# Mutational analysis of a minibinder against an Oscillospiraceae sensory transduction regulator

The target was a sensory transduction regulator from Oscillospiraceae.

Target sequence: MLSSTRQFTDAMDNKGIKYEYKGTTDSGKDVVVLRYTCENISTLTLQFFFDEDCKSVAIRMFDLVKFPESKLPTMLAAINQQNARFRFVKFVIDTNDHTVQAEADVAFRSHDVGDICLEYVSRCINICDDAYPELMKALWG

Starting minibinder sequence: QTKKERIEEFLEVLKQMLEQGVISEELYEKLVENISEEAEAAKYSKNKPLQVLNGILHLLDDKQMDKFFELMKEYQ

Predicted complex (target, then binder):
């Protein structure tokens, strides 16, 4: 377990926050997964990919919205509107499976990993949950 | 005139897709089960029909999704 990952898991343990440590990838990244029931999203999965150098983490929320290829221009406009609405967390389309995902990328200083990651848990939940109804309404028409 | 619930409309469209051969009986059964699961998971959500819809679309391919939205136009 990387030192940055341990700071996050220690911070979550201290607050009684539920998570799953998935271990280390072949590229040396540590993976931590959290799941939340939100107001608008029934299950939001946050995946933290801690870089080997312990200086940053990629946070990913995959599969937020599924749409058909015919709706790609509509969904591109919809994510652009939500990206203009929010800071910190950005929405991206995966063109291989036609899904909307959310992304955050966070850099650390040596002693603040736990606090920053906990802050981003809240930011990711709130921003994804606030954007979700608008993304789905754009899909419906 | 009374507005039908959105989830009932989804189920009617999926049944039509089954009858037209657009989805298999196995996929139809999986969709109905998924709708029940998503509706329970979303019971406290302000946007229950949207979450149910997203679950449906995750199980369909592009052609099936296009057909679903085509048939949904009948419920405007």
């Amino acid at each position: 377990m990387l030192s940055s990952t341990r700071q996050f898991t220690d911070a979550m343990d201290n607050k009684g926050i539920k998570y799953e440590y998935k271990g280390t990838t072949d590229s040396g990244k540590d993976v931590v997964v959290l799941r939340y029931t939100c107001e608008n999203i029934s299950t939001l999965t946050l995946q933290f990919f801690f870089d080997e150098d312990c200086k940053s983490v990629a946070i990913r929320m995959f599969d937020l919205v599924k749409f058909p290829e015919s709706k790609l221009p509509t969904m591109l406009a919809a994510i652009n509107q939500q990206n203009a609405r929010f800071r910190f967390v950005k929405f991206v389309i995966d063109t291989n499976d036609h899904t909307v995902q959310a992304e955050a990328d966070v850099a650390f200083r040596s002693h603040d990993v736990g606090d920053i990651c906990l802050e981003y848990v809240s930011r990711c939940i709130n921003i994804c949950d606030d954007a979700y109804p608008e993304l789905m309404k754009a899909l419906w028409g | 005139q009374t507005k039908k619930e959105r989830i009932e409309e989804f189920l009617e469209v999926l049944k039509q897709m089954l009858e037209q051969g657009v989805i298999s009986e196995e996929l139809y059964e999986k969709l109905v089960e998924n709708i029940s699961e998503e509706a329970e998971a979303a019971k406290y959500s302000k946007n229950k029909p949207l979450q149910v819809l997203n679950g449906i679309l995750h199980l369909l391919d592009d052609k099936q999704m296009d057909k679903f939205f085509e048939l949904m136009k009948e419920y405007q």

All structures and effects on binding were computed, and none was tested experimentally.

## L50F+L60K

In the starting design, binder L50 in helix 3 lay against target M136 and W140, while loop residue L60 grazed target K66. L50F+L60K was predicted to reduce affinity. The mutant could not be placed reliably on the target, so its contacts offered no explanation, although a phenyl ring may fit poorly where leucine sat. The starting sequence remained the working design.

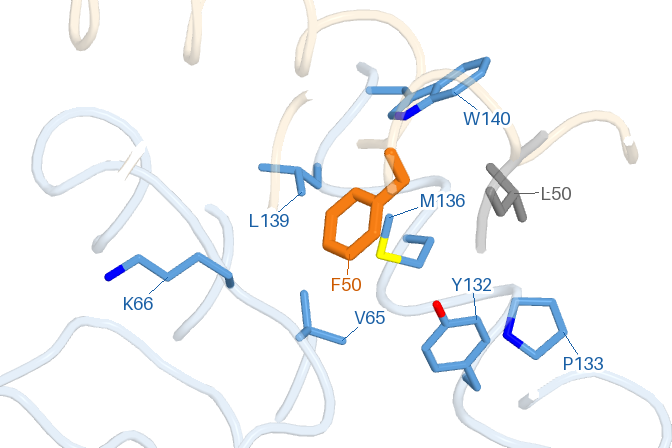
L50F overlaid on the earlier design's pose, with the old side chain in gray, the new one in orange and target residues, including M136 and W140, in blue. Throughout, dashed lines are the polar contacts of just the one model drawn; the text follows the consensus of the predictions, so the two can differ.

## N47H+L60M

Binder loop residue N47 hydrogen-bonded to target N40 and rested on P133; binder L60 made only glancing contact with target K66. N47H+L60M gave a better predicted binder and became the working design. H47 packed against target N40 and P133, while M60 stayed peripheral. Binder P49 and L50 gained contacts with target W140 and K137, respectively, perhaps outweighing packing lost at target E39 and Y132.

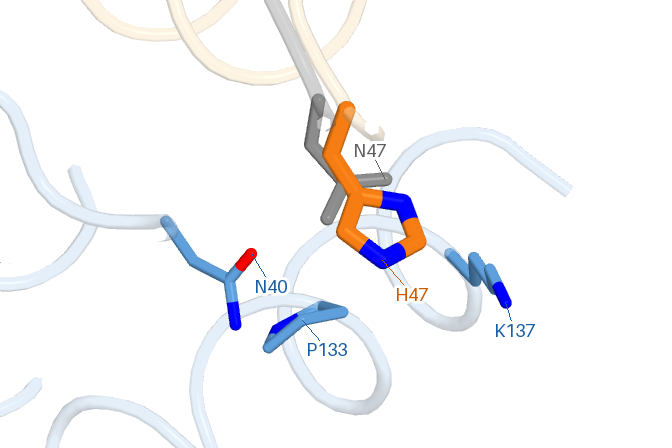
N47H with target N40, P133 and K137.

## K46R+H47W

In the same binder loop, K46 brushed target E39, and H47 lay against target N40 and P133. With K46R+H47W, the modelled interaction lost strength against the working design. R46 had no stable partner. W47 hydrogen-bonded to target N40 and extended to K137, but binder L50 lost its packing on target P133 and K137, suggesting that the indole competed with its neighbor. Neither mutation was kept.

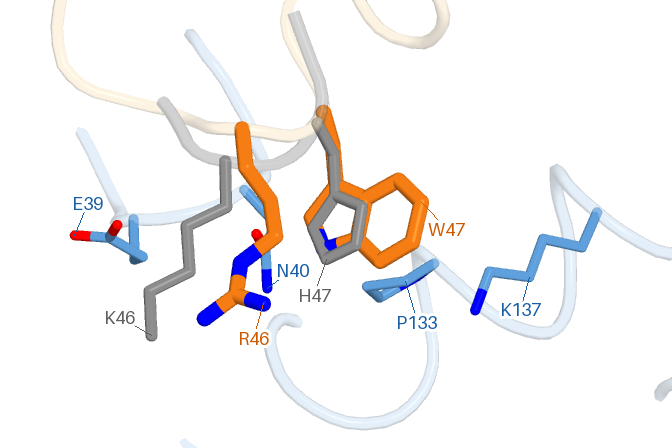
K46R+H47W with target E39, N40, P133 and K137.

## D62N+D66E

In binder helix 4, D62 sat near the like-charged target E69, and D66 hydrogen-bonded to target S70. Applied to the working design, D62N+D66E was computed to favor binding, and both were carried forward. N62 bonded to the backbone of target E69, while E66 reached target P68 and both the backbone and side chain of S70. Binder H58 also gained contacts with target D63 and V65. Relieved repulsion and glutamate's longer reach may both have contributed.

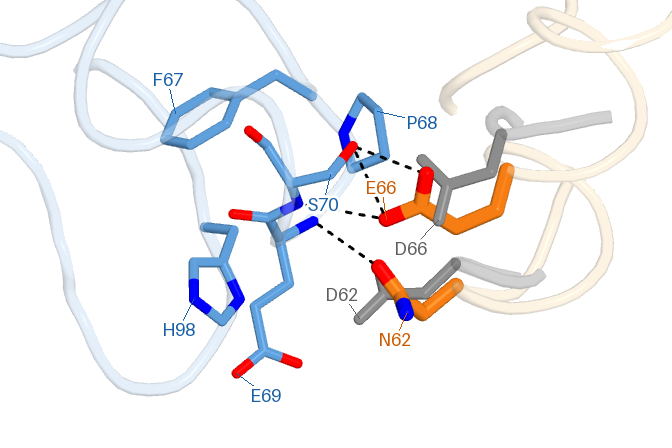
D62N+D66E with target P68, E69 and S70.

## N62A+M72F

Binder N62 bonded to the backbone of target E69, and M72, further along helix 4, lightly touched target W140. In the model, N62A+M72F appeared to leave the binder much worse at binding, and it was discarded. No dependable pose emerged. Alanine cannot form a side-chain hydrogen bond, but that loss could not be separated from the effect of a rigid ring at binder position 72.

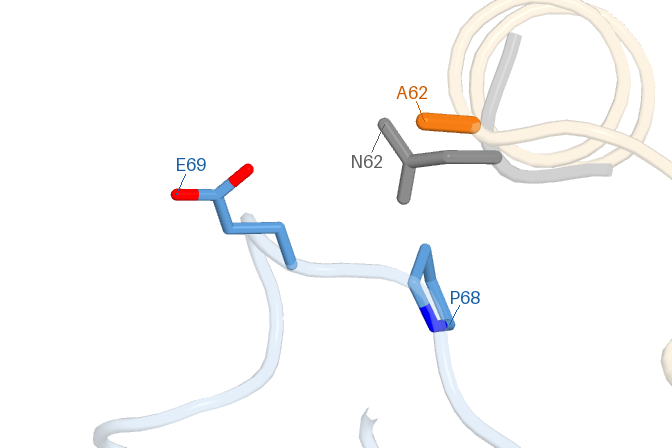
N62A with target P68 and E69.

## S45N+Q51I

Binder loop residue S45 grazed target E39, while Q51 in helix 3 hydrogen-bonded to target S42 and the N40 backbone. Compared with the working design, S45N+Q51I was predicted to enhance affinity greatly, and both were adopted. N45 bonded to target N40 and the E39 backbone, I51 retained packing on target N40, and binder L50 regained target K137. The binder loop seemed to take over polar anchoring as position 51 became hydrophobic.

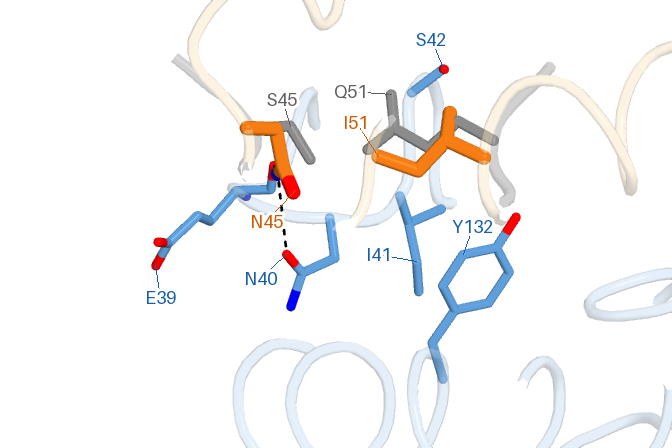
S45N+Q51I with target E39, N40 and S42.

## L53M+H58Y

In binder helix 3, L53 rested on target M136 and W140, and H58 contacted target V65 and K66 while bonding to the D63 backbone. The predicted interaction of L53M+H58Y was far weaker than that of the working design, which was retained. Y58 kept the backbone bond but left target V65, and M53 had no steady contact. Binder R6 lost target W140 as binder F68 gained it. Disturbed packing around this tryptophan was a plausible cause.

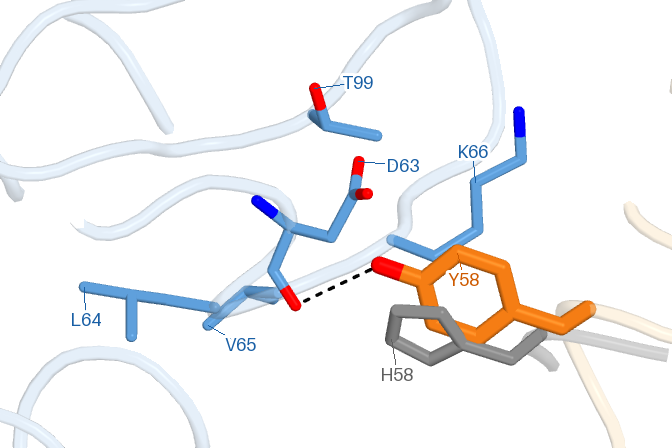
H58Y with target D63, V65 and K66.

## E38L+L57I

Binder E38 in helix 2 just reached target S42, and L57 in helix 3 skimmed target K66 and L139. E38L+L57I was expected to disfavor binding strongly and was not kept. The pose was uncertain, and the sparse original contacts did not explain the loss. A β-branched isoleucine may have suited helix 3 less well than leucine.

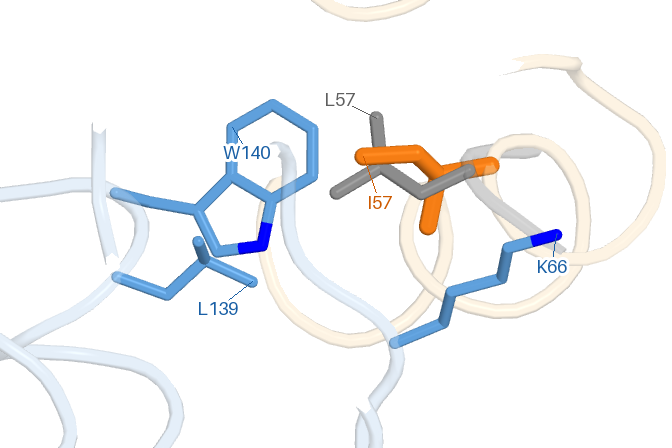
L57I with target K66, L139 and W140.

## I51L+L53M

Within binder helix 3, I51 lay against target N40, and L53 against target M136 and W140. As modelled, I51L+L53M left the binder much worse at engaging the target, and it was set aside. L51 added contact with target Y132, but M53 shifted from target M136 to L139, and binder M72 lost target W140. This second loss involving L53M suggested a preference for leucine, although neither mutant isolated the change.

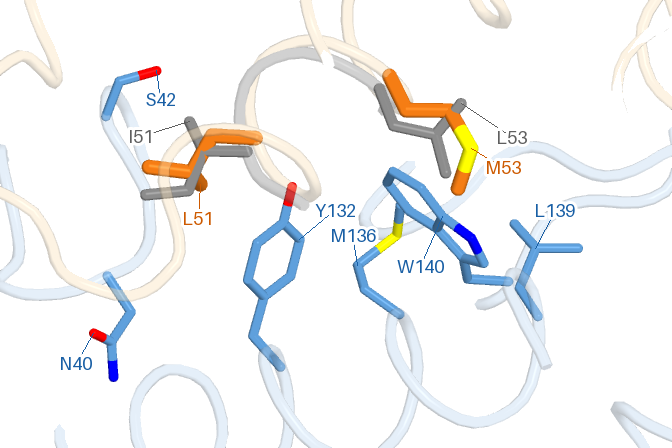
I51L+L53M with target N40, Y132, M136, L139 and W140.

## N45R+L57N

Binder N45 hydrogen-bonded to target N40 and the E39 backbone, whereas L57 lay at the edge of target K66 and L139. N45R+L57N was predicted to reduce affinity sharply, so the working design stood. No reliable arrangement of the complex was obtained. Arginine may have been too long to reproduce the loop's hydrogen bonds, and asparagine is both more polar and less helix-favoring than leucine.

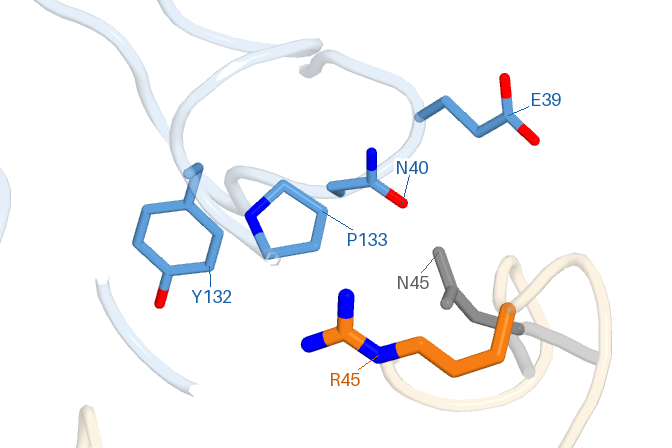
N45R overlaid on the earlier design's pose, with target E39 and N40.

## H47R+E66Q

Binder H47 rested on target P133, and binder E66 contacted target P68 and hydrogen-bonded to S70. H47R+E66Q yielded a far worse predicted binder and was dropped. Its placement was too uncertain to assign contacts. Possible causes included losing a compact ring against the proline and losing a charged hydrogen-bond acceptor at the start of a target helix.

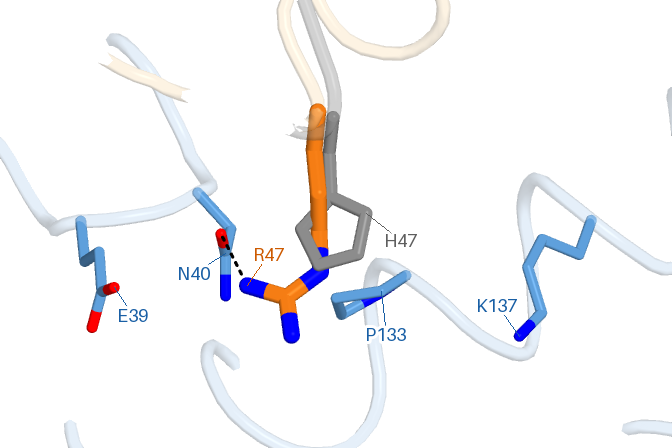
H47R with target N40, P133 and K137.

## H58D+F69W

Binder H58 engaged target D63, V65 and K66, while binder F69 in helix 4 nestled against target P68, K71 and L139. The computed interaction lost considerable strength with H58D+F69W, and neither mutation was kept. D58 only brushed target K66, W69 exchanged target K71 for W140, and binder N54 lost its bond to the target K66 backbone. Aspartate was probably too short and polar to replace histidine's packing, though the larger indole may also have mattered.

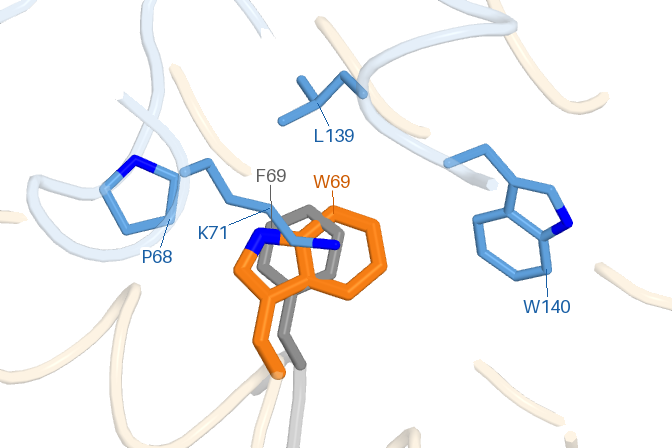
F69W with target P68, K71, L139 and W140.

## E38L+N54D

Binder E38 grazed target S42. In helix 3, binder N54 hydrogen-bonded to target Y132 and the backbones of L64 and K66, and packed against Y132 and M136. Applied to the working design, E38L+N54D was predicted to favor binding, and both were carried forward. L38 remained marginal, while D54 kept the contacts with target Y132 and M136 but lost both backbone bonds. These contacts did not explain the gain. Tolerance of L38 here pointed toward L57I as the liability in E38L+L57I.

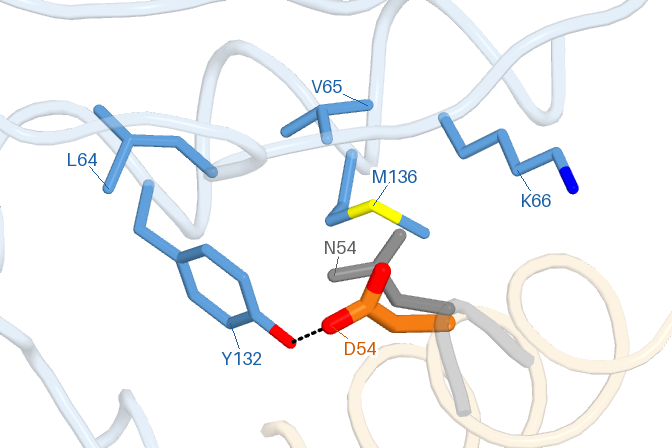
N54D with target L64, K66, Y132 and M136.

## F10L+N62Y

Binder F10 in helix 1 lay against target W140, and binder N62 bonded to the target E69 backbone. In the model, F10L+N62Y appeared to make the binder far worse at binding, and it was rejected. The pose was unresolved. Leucine may have covered the tryptophan less fully, and tyrosine may have been too large to reproduce asparagine's bond.

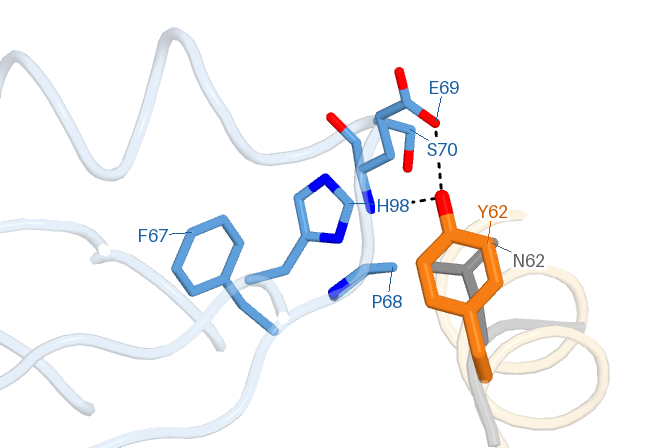
N62Y with target P68, E69, S70 and H98.

## H58R+M72Q

Binder H58 still contacted target D63, V65 and K66, and binder M72 now packed against target W140. Relative to the working design, H58R+M72Q was predicted to lower affinity greatly and was not adopted. R58 formed a salt bridge with target D63 but gave up V65 and K66. Q72 scarcely reached target W140, and binder N45 lost its hydrogen bonds. New polar contacts, including some from binder R6 and H47, apparently failed to compensate.

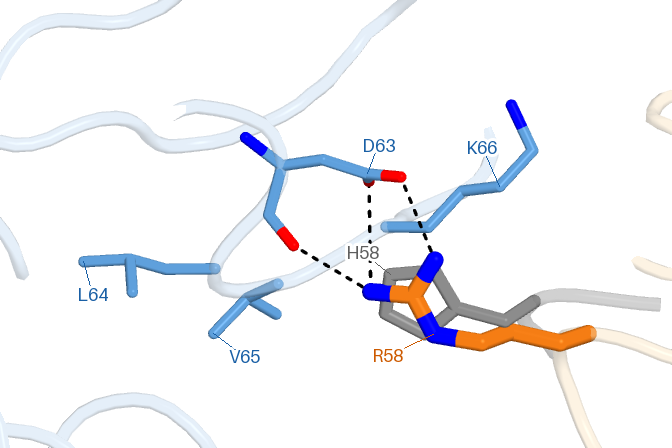
H58R with target D63, V65 and K66.

## Y44G+H58M

Binder loop residue Y44 had no persistent target contact; binder H58 bonded to the target D63 backbone and lay against V65 and K66. Y44G+H58M produced essentially no change in predicted binding, and the working design was retained. G44 also lacked a steady partner. M58 lost the hydrogen bond but preserved the packing, and binder L57 gained contact with target L139. Covering target V65 and K66 thus seemed more important than bonding to D63.

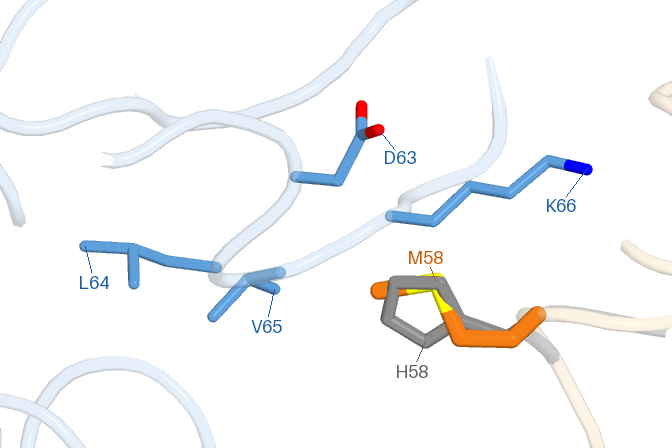
H58M with target D63, V65 and K66.

## E38L+S45N+N47H+Q51I+N54D+L60M+D62N+D66E

The best design overall combined these mutations. It had a confidently modelled interface and was predicted to bind far better than the starting design.

Final sequence: QTKKERIEEFLEVLKQMLEQGVISEELYEKLVENISELAEAAKYNKHKPLIVLDGILHLMDNKQMEKFFELMKEYQ

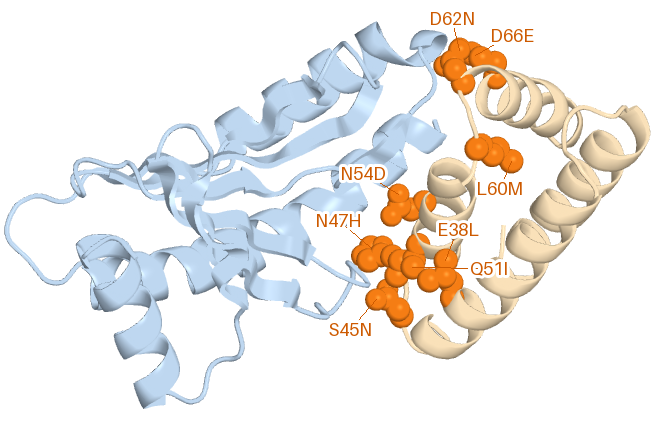
The final complex, with the target in pale blue, the binder in pale orange and side chains that differ from the start as orange spheres.

The predictions favored a hydrophobic center over target M136, L139 and W140. Binder leucines 50 and 53, phenylalanines 10 and 69 and methionine 72 supplied it, with R6 also lying against the tryptophan. Binder M65 extended the packing across target K66 to P68, and histidine or methionine at binder position 58 covered target V65 and K66.

Around this center, the models favored polar groups of suitable reach. At one edge, binder N45 bonded to target E39 and N40, accompanied by aliphatic I51 and the compact ring of H47. At the other, neutral binder N62 and acidic E66 engaged target E69 and S70. Between them, binder D54 bonded to target Y132.

Because mutations were made in pairs, preferences at single positions remained inferences. The predictions argued against an acidic residue at binder position 62, larger aromatics at 47, 50, 58 or 69, methionine at 53, isoleucine or asparagine at 57, and new polar contacts gained at the expense of existing packing.